Side-chain swaps in a nanobody against a MIP18 family-like protein

The starting design is a 116-residue nanobody (VHH) that sits against loops and neighbouring helices of a MIP18 family-like domain-containing protein from Bacteroidota. All structures and binding outcomes here are computed; none comes from an experiment.

Target sequence: MIVSLTDPYSAEKIKAQQALFKVIDPELFVNVVDLGLIYNVAFDKDDLIEVTMTLSTPHCPMGEAITNGVHNALEAVFPDRKVVIDLVFDPPWGYDMLTPEGKEQLGV

Starting nanobody: EVQLVESGGGLVQPGRSLTLSCAASGFAVSTNYMGWYRQAPGKQRELVAAISGDEIIYADSVKGRFTISRDNAKNSIYLQMNSLRPEDTALYYCAAVILELRKNYWGQGTQVTVSS

This is the structural model for those sequences.
């Protein structure tokens, strides 16, 4: 997840990223941001947060725990917005999507 | 300095119980993501149980038999392992994600061997 400084919602997106650092994938033991699982967080509609995200596999057994964690983390910091999660598997997730911090934590 | 010290491993017979302990220092267990992971010979490390705030997660293979708990006053987590099976034989690691630092830490592990 990369936040452009010219984005009109850069402050909201940075706040969202900080909240999402607390959401841990229990299988990989790394936060969802450093795993590169969060493709986009959109604030364009005032009453919504639209999250585009993936999982490490399409049949991840912890998928509900992860998506619920994302939902709850954003709802706690943006109580006036409804969180909508769009779970996608294109592009497929791979280790090239990890941040440098995520790669360090996974040893790759 | 962050440290995680596991204890309570040993050799036990199938069907028996064992309690693992992990004492943490350098951070508070109450405000961070804590977990138990295990690695059997020839296998990859896998989740056993995790606790963060009021949320608890178990691997399917241990549900109903293992219980993770936290004692904030002792800055420790525990794993109660009941109805142990030979398949539970592994090196058990205490693990933490210190959320403010975005870093994970692992203990040295404590061996659990379930054999008749």
């Amino acid at each position: 997840m990369i936040v452009s400084l010219t984005d009109p919602y850069s402050a909201e997106k940075i706040k969202a990223q900080q909240a999402l650092f607390k959401v841990i994938d229990p299988e990989l033991f790394v936060n969802v941001v450093d795993l590169g699982l969060i493709y986009n967080v959109a604030f364009d509609k005032d009453d919504l947060i639209e999250v585009t995200m993936t999982l490490s596999t399409p049949h991840c057994p912890m998928g509900e725990a992860i998506t619920n964690g994302v939902h709850n983390a954003l709802e706690a910091v943006f109580p006036d917005r409804k969180v909508v999660i769009d779970l996608v598997f294109d592009p497929p997730w791979g280790y090239d999507m990890l941040t440098p911090e995520g790669k360090e934590q996974l040893g790759v | 300095e962050v440290q995680l010290v596991e204890s309570g491993g040993g050799l036990v017979q199938p069907g028996r119980s064992l309690t693992l302990s992990c004492a943490a220092s350098g951070f508070a267990v109450s405000t961070n993501y804590m977990g138990w992971y295990r690695q059997a010979p020839g296998k990859q490390r896998e989740l056993v149980a995790a606790i963060s705030g009021d949320e608890i997660i178990y691997a399917d293979s241990v549900k109903g038999r293992f219980t993770i708990s936290r004692d904030n006053a002792k800055n420790s987590i525990y794993l109660q392992m009941n109805s142990l099976r030979p398949e539970d034989t592994a090196l058990y690691y205490c693990a933490a994600v210190i959320l403010e630092l975005r870093k994970n830490y692992w203990g040295q592990g404590t061996q659990v061997t379930v054999s008749s």

Residues are numbered sequentially along each chain, without an antibody numbering scheme. The nanobody uses its framework as well as its CDR loops. Its Y33, Y37, A95, V97, N104 and W106 surround the target's F29, while L47 lies against target P26 and M62. From CDR3, L99 rests on target K22 and I24, and R102 reaches the target's acidic D34 and E101. Each variant is compared with its parent, the best design so far.

The first variant combines Y58->D in CDR2 with R102->Y in CDR3, and it is predicted to bind far worse. In the parent, Y58 only grazes target M62, whereas R102 lies on target F21, forms salt bridges with D34 and E101, and hydrogen-bonds through its backbone to Q105. The variant has no reliable placement on the target. Losing the arginine is the likelier cause, though this pair cannot separate the swaps.

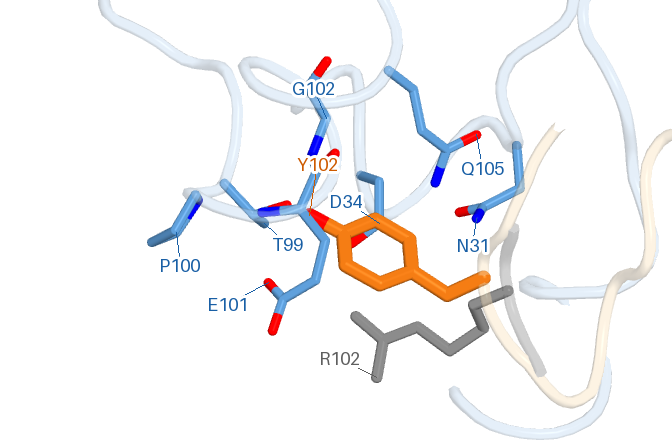
R102->Y laid onto the parent's pose near target D34, E101 and Q105, with the old side chain gray, the new one orange and target residues blue. Here and below, any dashes link polar atoms that lie close in one sampled model; only those that persist from model to model count as bonds in the text.

R102->Y alone also comes out far behind in the prediction, again without a dependable pose. This swap is therefore enough to do the damage. Tyrosine could in principle lie against target F21, but it has no positive charge to offer D34 and E101, which suggests that this acidic patch favors a basic partner. The starting design remains the parent.

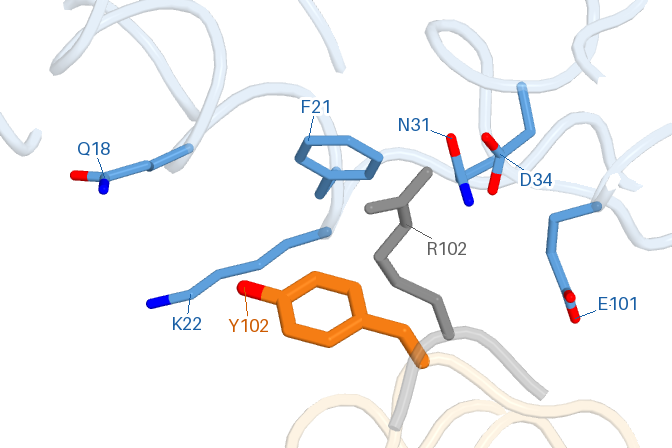
R102->Y with target F21, D34 and E101 among the surrounding residues.

With L99->F in CDR3, the nanobody is predicted to bind better. Phenylalanine touches the same target residues as leucine, K22 and I24, and binder R102 now also nestles against target E101. The hydrocarbon stem of a lysine and a nearby isoleucine can form a greasy surface, and a broad ring plausibly covers it more fully. This variant becomes the parent.

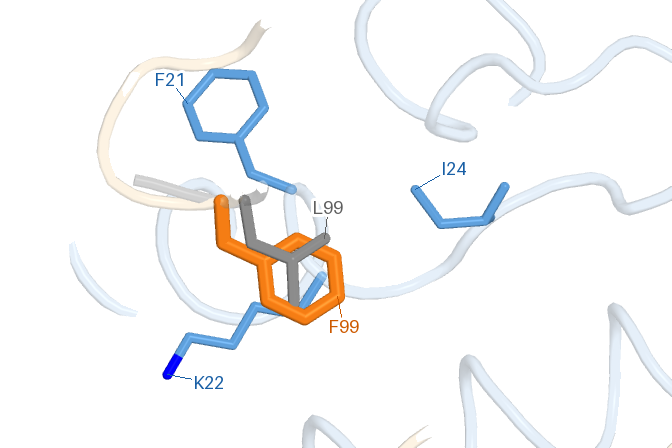
L99->F beside target F21, K22 and I24.

Y33->N, in CDR1, puts the design far behind in the prediction. The tyrosine spans target I24, P26 and F29, all nonpolar, while the asparagine variant cannot be placed with confidence. A short, polar amide is probably a poor cover for this hydrophobic loop, and Y33 stays.

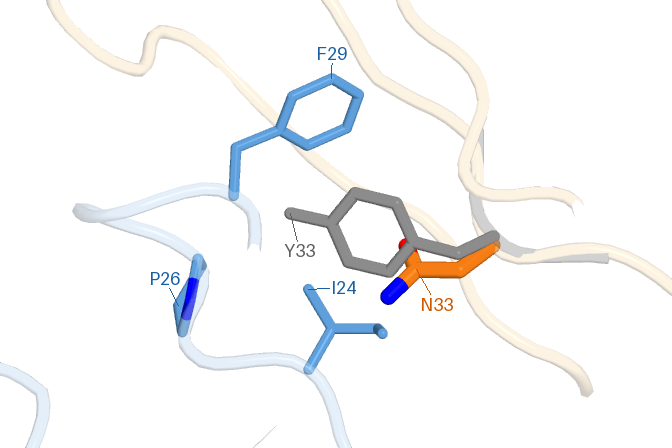
Y33->N laid onto the parent's pose, with target I24, P26 and F29.

At the same position, Y33->M comes out about level in the prediction. Methionine keeps the contacts with target I24 and F29 but gives up P26, and the hydrogen bond from binder E55 to target N72 also disappears. A long, flexible, nonpolar side chain can apparently do much of the ring's work. With no clear gain, the parent is kept.

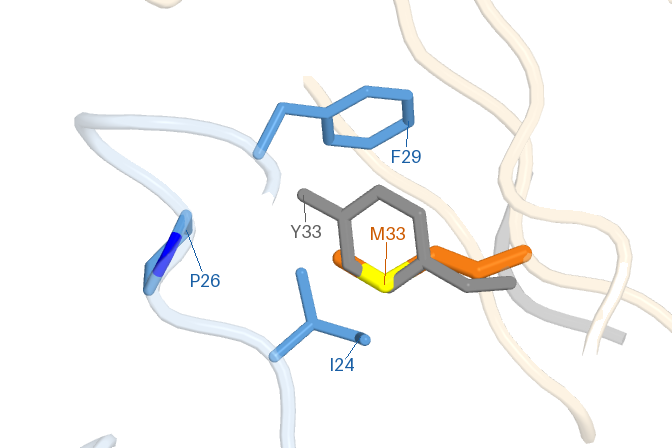
Y33->M beside target I24, P26 and F29.

The CDR3 swap K103->Y is predicted to bind about as well as the parent. Lysine only brushes target Q105, and tyrosine finds no lasting partner. Binder R102 stops packing against target E101, at no evident cost. Although it adjoins R102, position 103 seems to contribute little, and the swap is not kept.

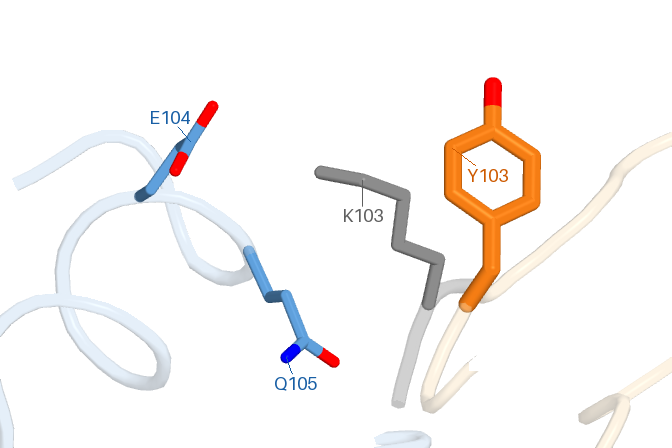
K103->Y near target E104 and Q105.

E55->I in CDR2 leaves predicted binding about unchanged. The glutamate hydrogen-bonds to target N72, while isoleucine makes no persistent contact, and the packing of binder R102 on target E101 is again lost. Polar groups can bond to water instead of each other, which may explain why this hydrogen bond is dispensable. E55 is retained.

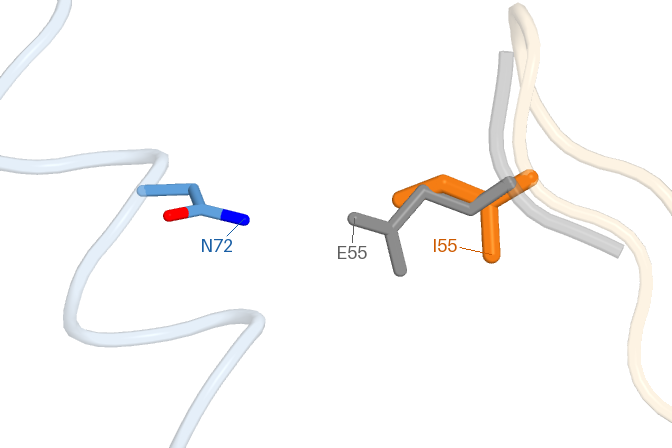
E55->I near target N72.

Y58->F also finishes about even with the parent in the prediction. The swap removes only a hydroxyl, and either ring just skims target M62. The hydroxyl appears to do little for the interface, and the parent stands.

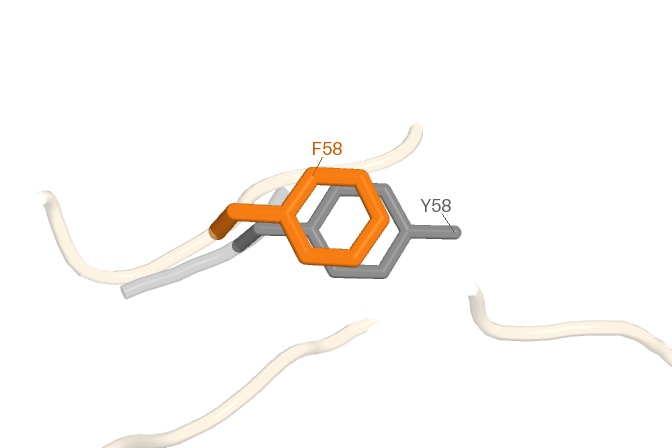
Y58->F, with no target residue close enough to be drawn.

Pairing Y58->L with K103->N gives a variant that is predicted to bind worse. Leucine loses the faint touch on target M62, while asparagine grazes target Q105 much as lysine does. Such small contact changes do not explain the result. The ring at 58 might support the nanobody's own structure, but either swap could be responsible, and both are dropped.

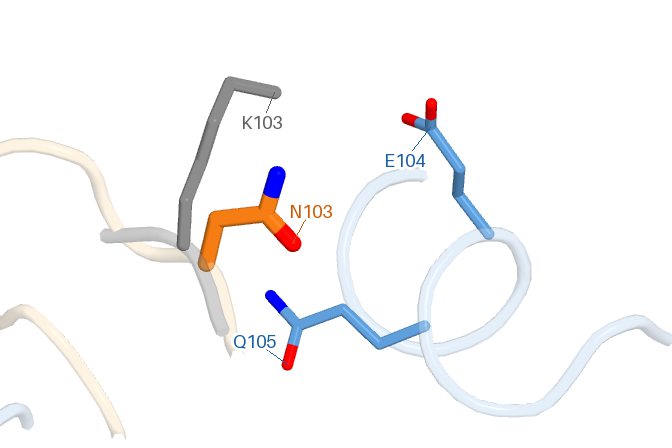
K103->N near target E104 and Q105.

For L101->T in CDR3, the prediction is essentially a tie. Neither side chain holds a contact with the target, which fits a position that accepts a smaller, more polar residue. Belonging to a binding loop does not by itself put a residue in the interface. The parent keeps L101.

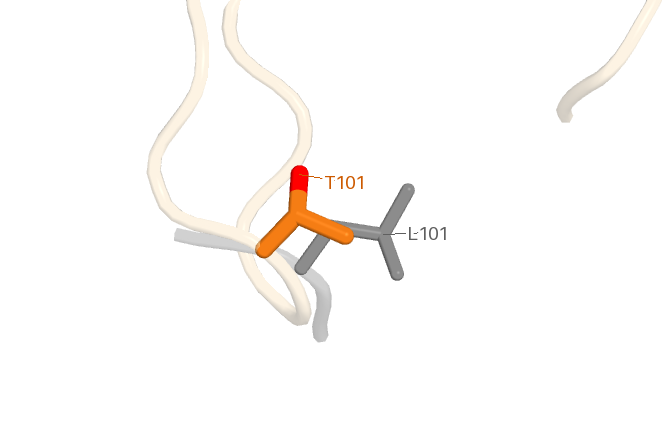
L101->T, with no target residue within drawing range.

F99->W together with R102->D comes out far behind in the prediction. Tryptophan stays on target K22 but loses I24. Aspartate keeps the contact with target F21 and the backbone hydrogen bond to Q105, and adds a hydrogen bond to target N31. However, it sets a negative charge beside target D34 and E101, where arginine forms salt bridges. Repulsion and poorer nonpolar packing are both plausible causes, and their shares cannot be separated. Neither swap is carried forward.

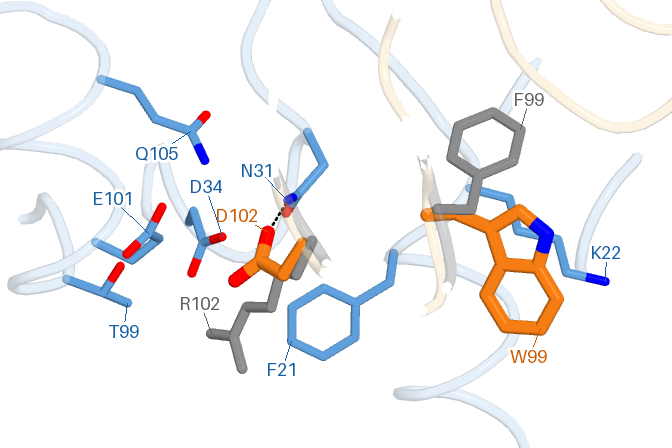
R102->D and F99->W with target F21, K22, N31, D34, E101 and Q105.

T31->E in CDR1 is combined with V97->I in CDR3, and this variant comes out ahead in the prediction. Binder position 31 has no stable target contact before or after. At 97, isoleucine meets target I24 and F29 as valine does, with an extra carbon that may fill the space more snugly. That is a tempting explanation, but neither swap is tested alone.

The gain comes even though binder R102 loses its packing and salt bridge with target E101, and binder N104 loses its hydrogen bond to the backbone of target F29. Those particular contacts are evidently not essential. Both swaps enter the new parent, alongside F99.

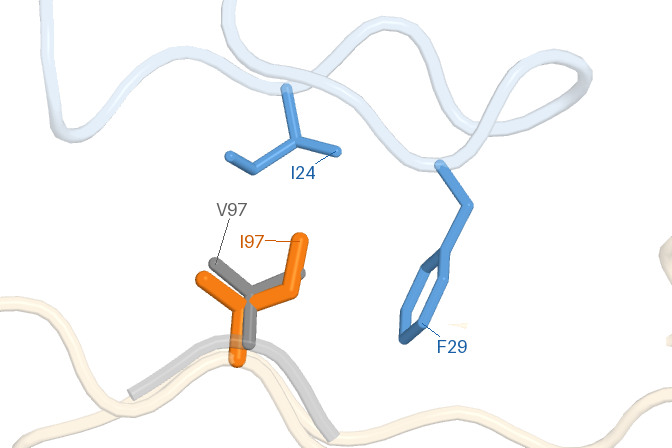
V97->I beside target I24 and F29.

On this parent, F99->Q is predicted to bind far worse. Glutamine still lies along target K22 and even hydrogen-bonds to its backbone, but it no longer touches I24. Binder R102 also recovers its packing and salt bridge with target E101. The added polar contacts seem unable to make up for the ring's coverage of I24, so F99 stays.

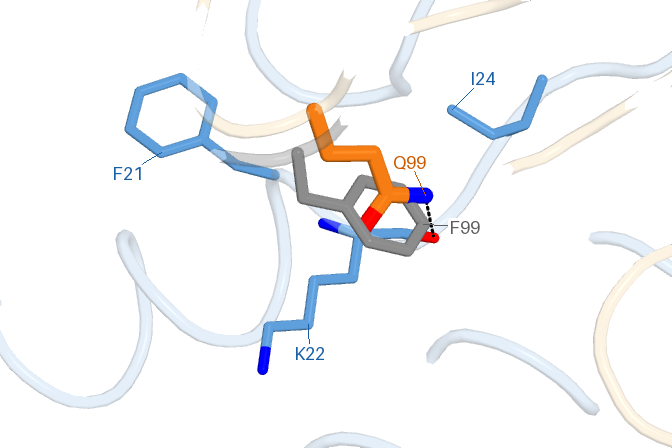
F99->Q beside target F21, K22 and I24.

The CDR1 pair A28->T and Y33->F comes out roughly level in the prediction. Binder position 28 makes no regular contact with the target in either form, and phenylalanine covers target I24, P26 and F29 just as tyrosine does. Together with the methionine variant, this suggests that position 33 works through nonpolar bulk and has little need of the hydroxyl. The parent is unchanged.

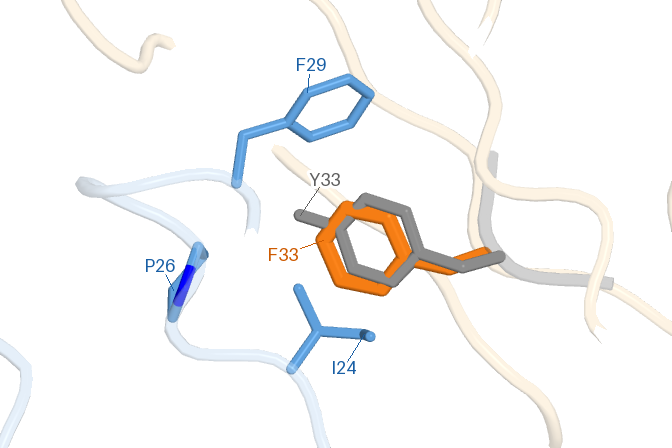
Y33->F beside target I24, P26 and F29.

With I98->E in CDR3, the design is predicted to bind better. Neither residue has a sustained target contact, although binder N104 gains a hydrogen bond to target Q105. Position 98 lies between the contacting residues I97 and F99, so glutamate may suit a water-facing spot or adjust how the loop sits. The contacts alone do not settle the cause. E98 is carried into the new parent.

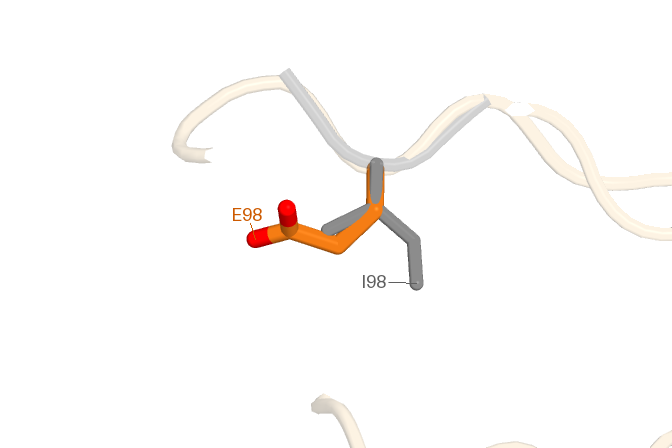
I98->E, with no target residue near enough to be shown.

F99->I falls far behind in the prediction. Isoleucine keeps target K22 but loses I24, and the rest of the interface shifts. Binder I57 moves from target A65 to M62, and binder R102 gains a salt bridge with target D34 and packing on E101. The hydrogen bonds from binder E55 to target N72 and from binder N104 to target Q105 are lost.

The starting leucine, an isomer of isoleucine, does reach I24. Shape therefore seems to matter as well as hydrophobicity, perhaps because isoleucine branches right next to the backbone. The parent keeps F99.

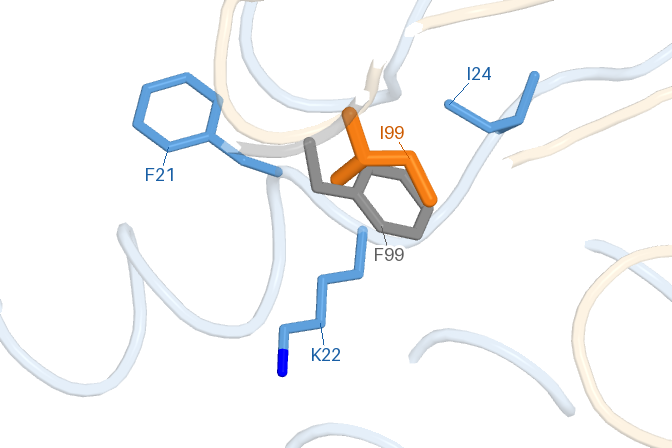
F99->I beside target F21, K22 and I24.

Y33->L with E55->T is predicted to bind far worse. The parent's Y33 covers target I24, P26 and F29 and its E55 bonds to target N72, but the variant yields no trustworthy pose for comparison. Since E55->I is tolerated in an earlier parent, suspicion falls on leucine, which has neither a ring's breadth nor methionine's reach. That remains an inference, because neither swap is isolated. Both are set aside.

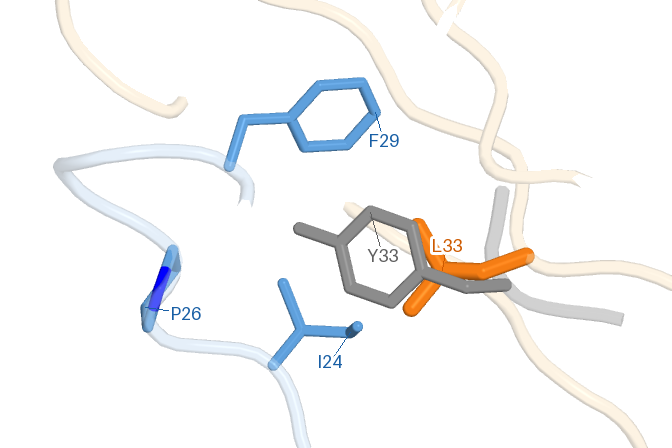
Y33->L with target I24, P26 and F29.

G53->D in CDR2 comes out far behind in the prediction. Neither residue steadily touches the target, yet the interface rearranges as it does with F99->I. Binder I57 trades target A65 for M62, R102 engages target D34 and E101, and the hydrogen bonds to target N72 and Q105 vanish. Direct contacts offer no explanation. Glycine allows backbone shapes that other residues resist, so the swap may distort CDR2, or the new charge may be unwelcome. G53 is kept.

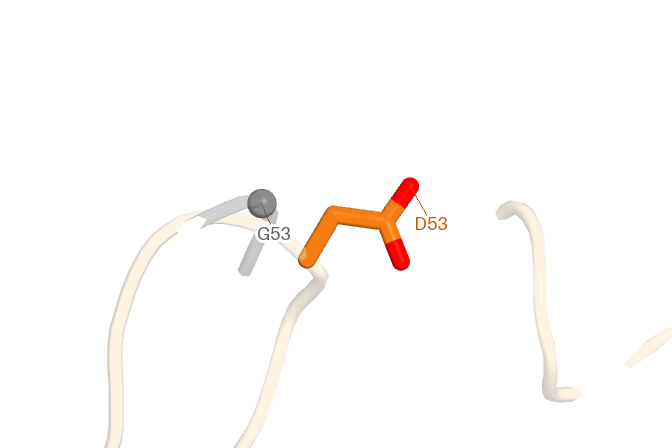
G53->D, with no target residue close enough to appear.

The best design overall is thus the parent carrying T31->E, V97->I, I98->E and L99->F. It is predicted to bind far better than the start, and its interface is modelled with confidence.

Final nanobody: EVQLVESGGGLVQPGRSLTLSCAASGFAVSENYMGWYRQAPGKQRELVAAISGDEIIYADSVKGRFTISRDNAKNSIYLQMNSLRPEDTALYYCAAIEFELRKNYWGQGTQVTVSS

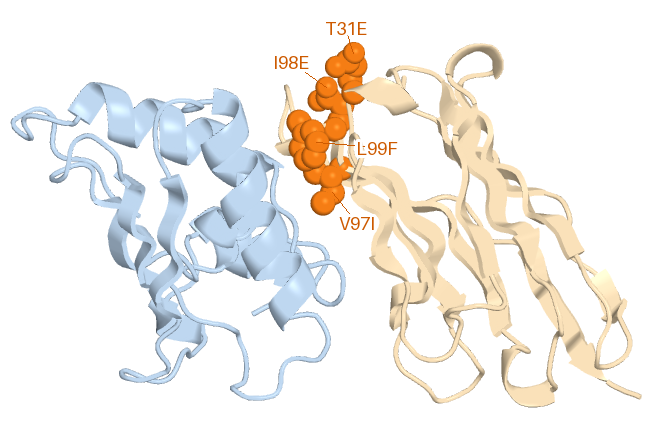
The final complex, with the target pale blue, the nanobody pale orange and the side chains that differ from the start as orange spheres.

Against this target, the predictions chiefly favor well-fitted nonpolar cover for the loop bearing I24, P26 and F29. Binder Y33, Y37, A95, I97, N104 and W106 enclose target F29, with L47 and I57 on P26, although of these only positions 33 and 97 are varied. Position 33 does well with tyrosine, phenylalanine or methionine, and isoleucine at 97 is favored in company with E31. Position 99 does best with phenylalanine spanning target K22 and I24. At 102, beside target F21 and the acidic patch, arginine is favored, even though its salt bridges come and go and the final model retains only its contact with F21. Away from direct contact, the predictions prefer glutamate at 98 and glycine at 53.

They argue against a small polar residue at binder position 33, any side chain at 99 that lets go of target I24, tyrosine at 102 and aspartate at 53. Leucine at 33, aspartate at 102, and leucine at 58 with asparagine at 103 are also suspect, on the evidence of paired swaps only. Positions 55, 58, 101 and 103 each tolerate the single swap tried, while an extra hydrogen bond or salt bridge is no assurance of better predicted binding when it comes at the expense of nonpolar packing.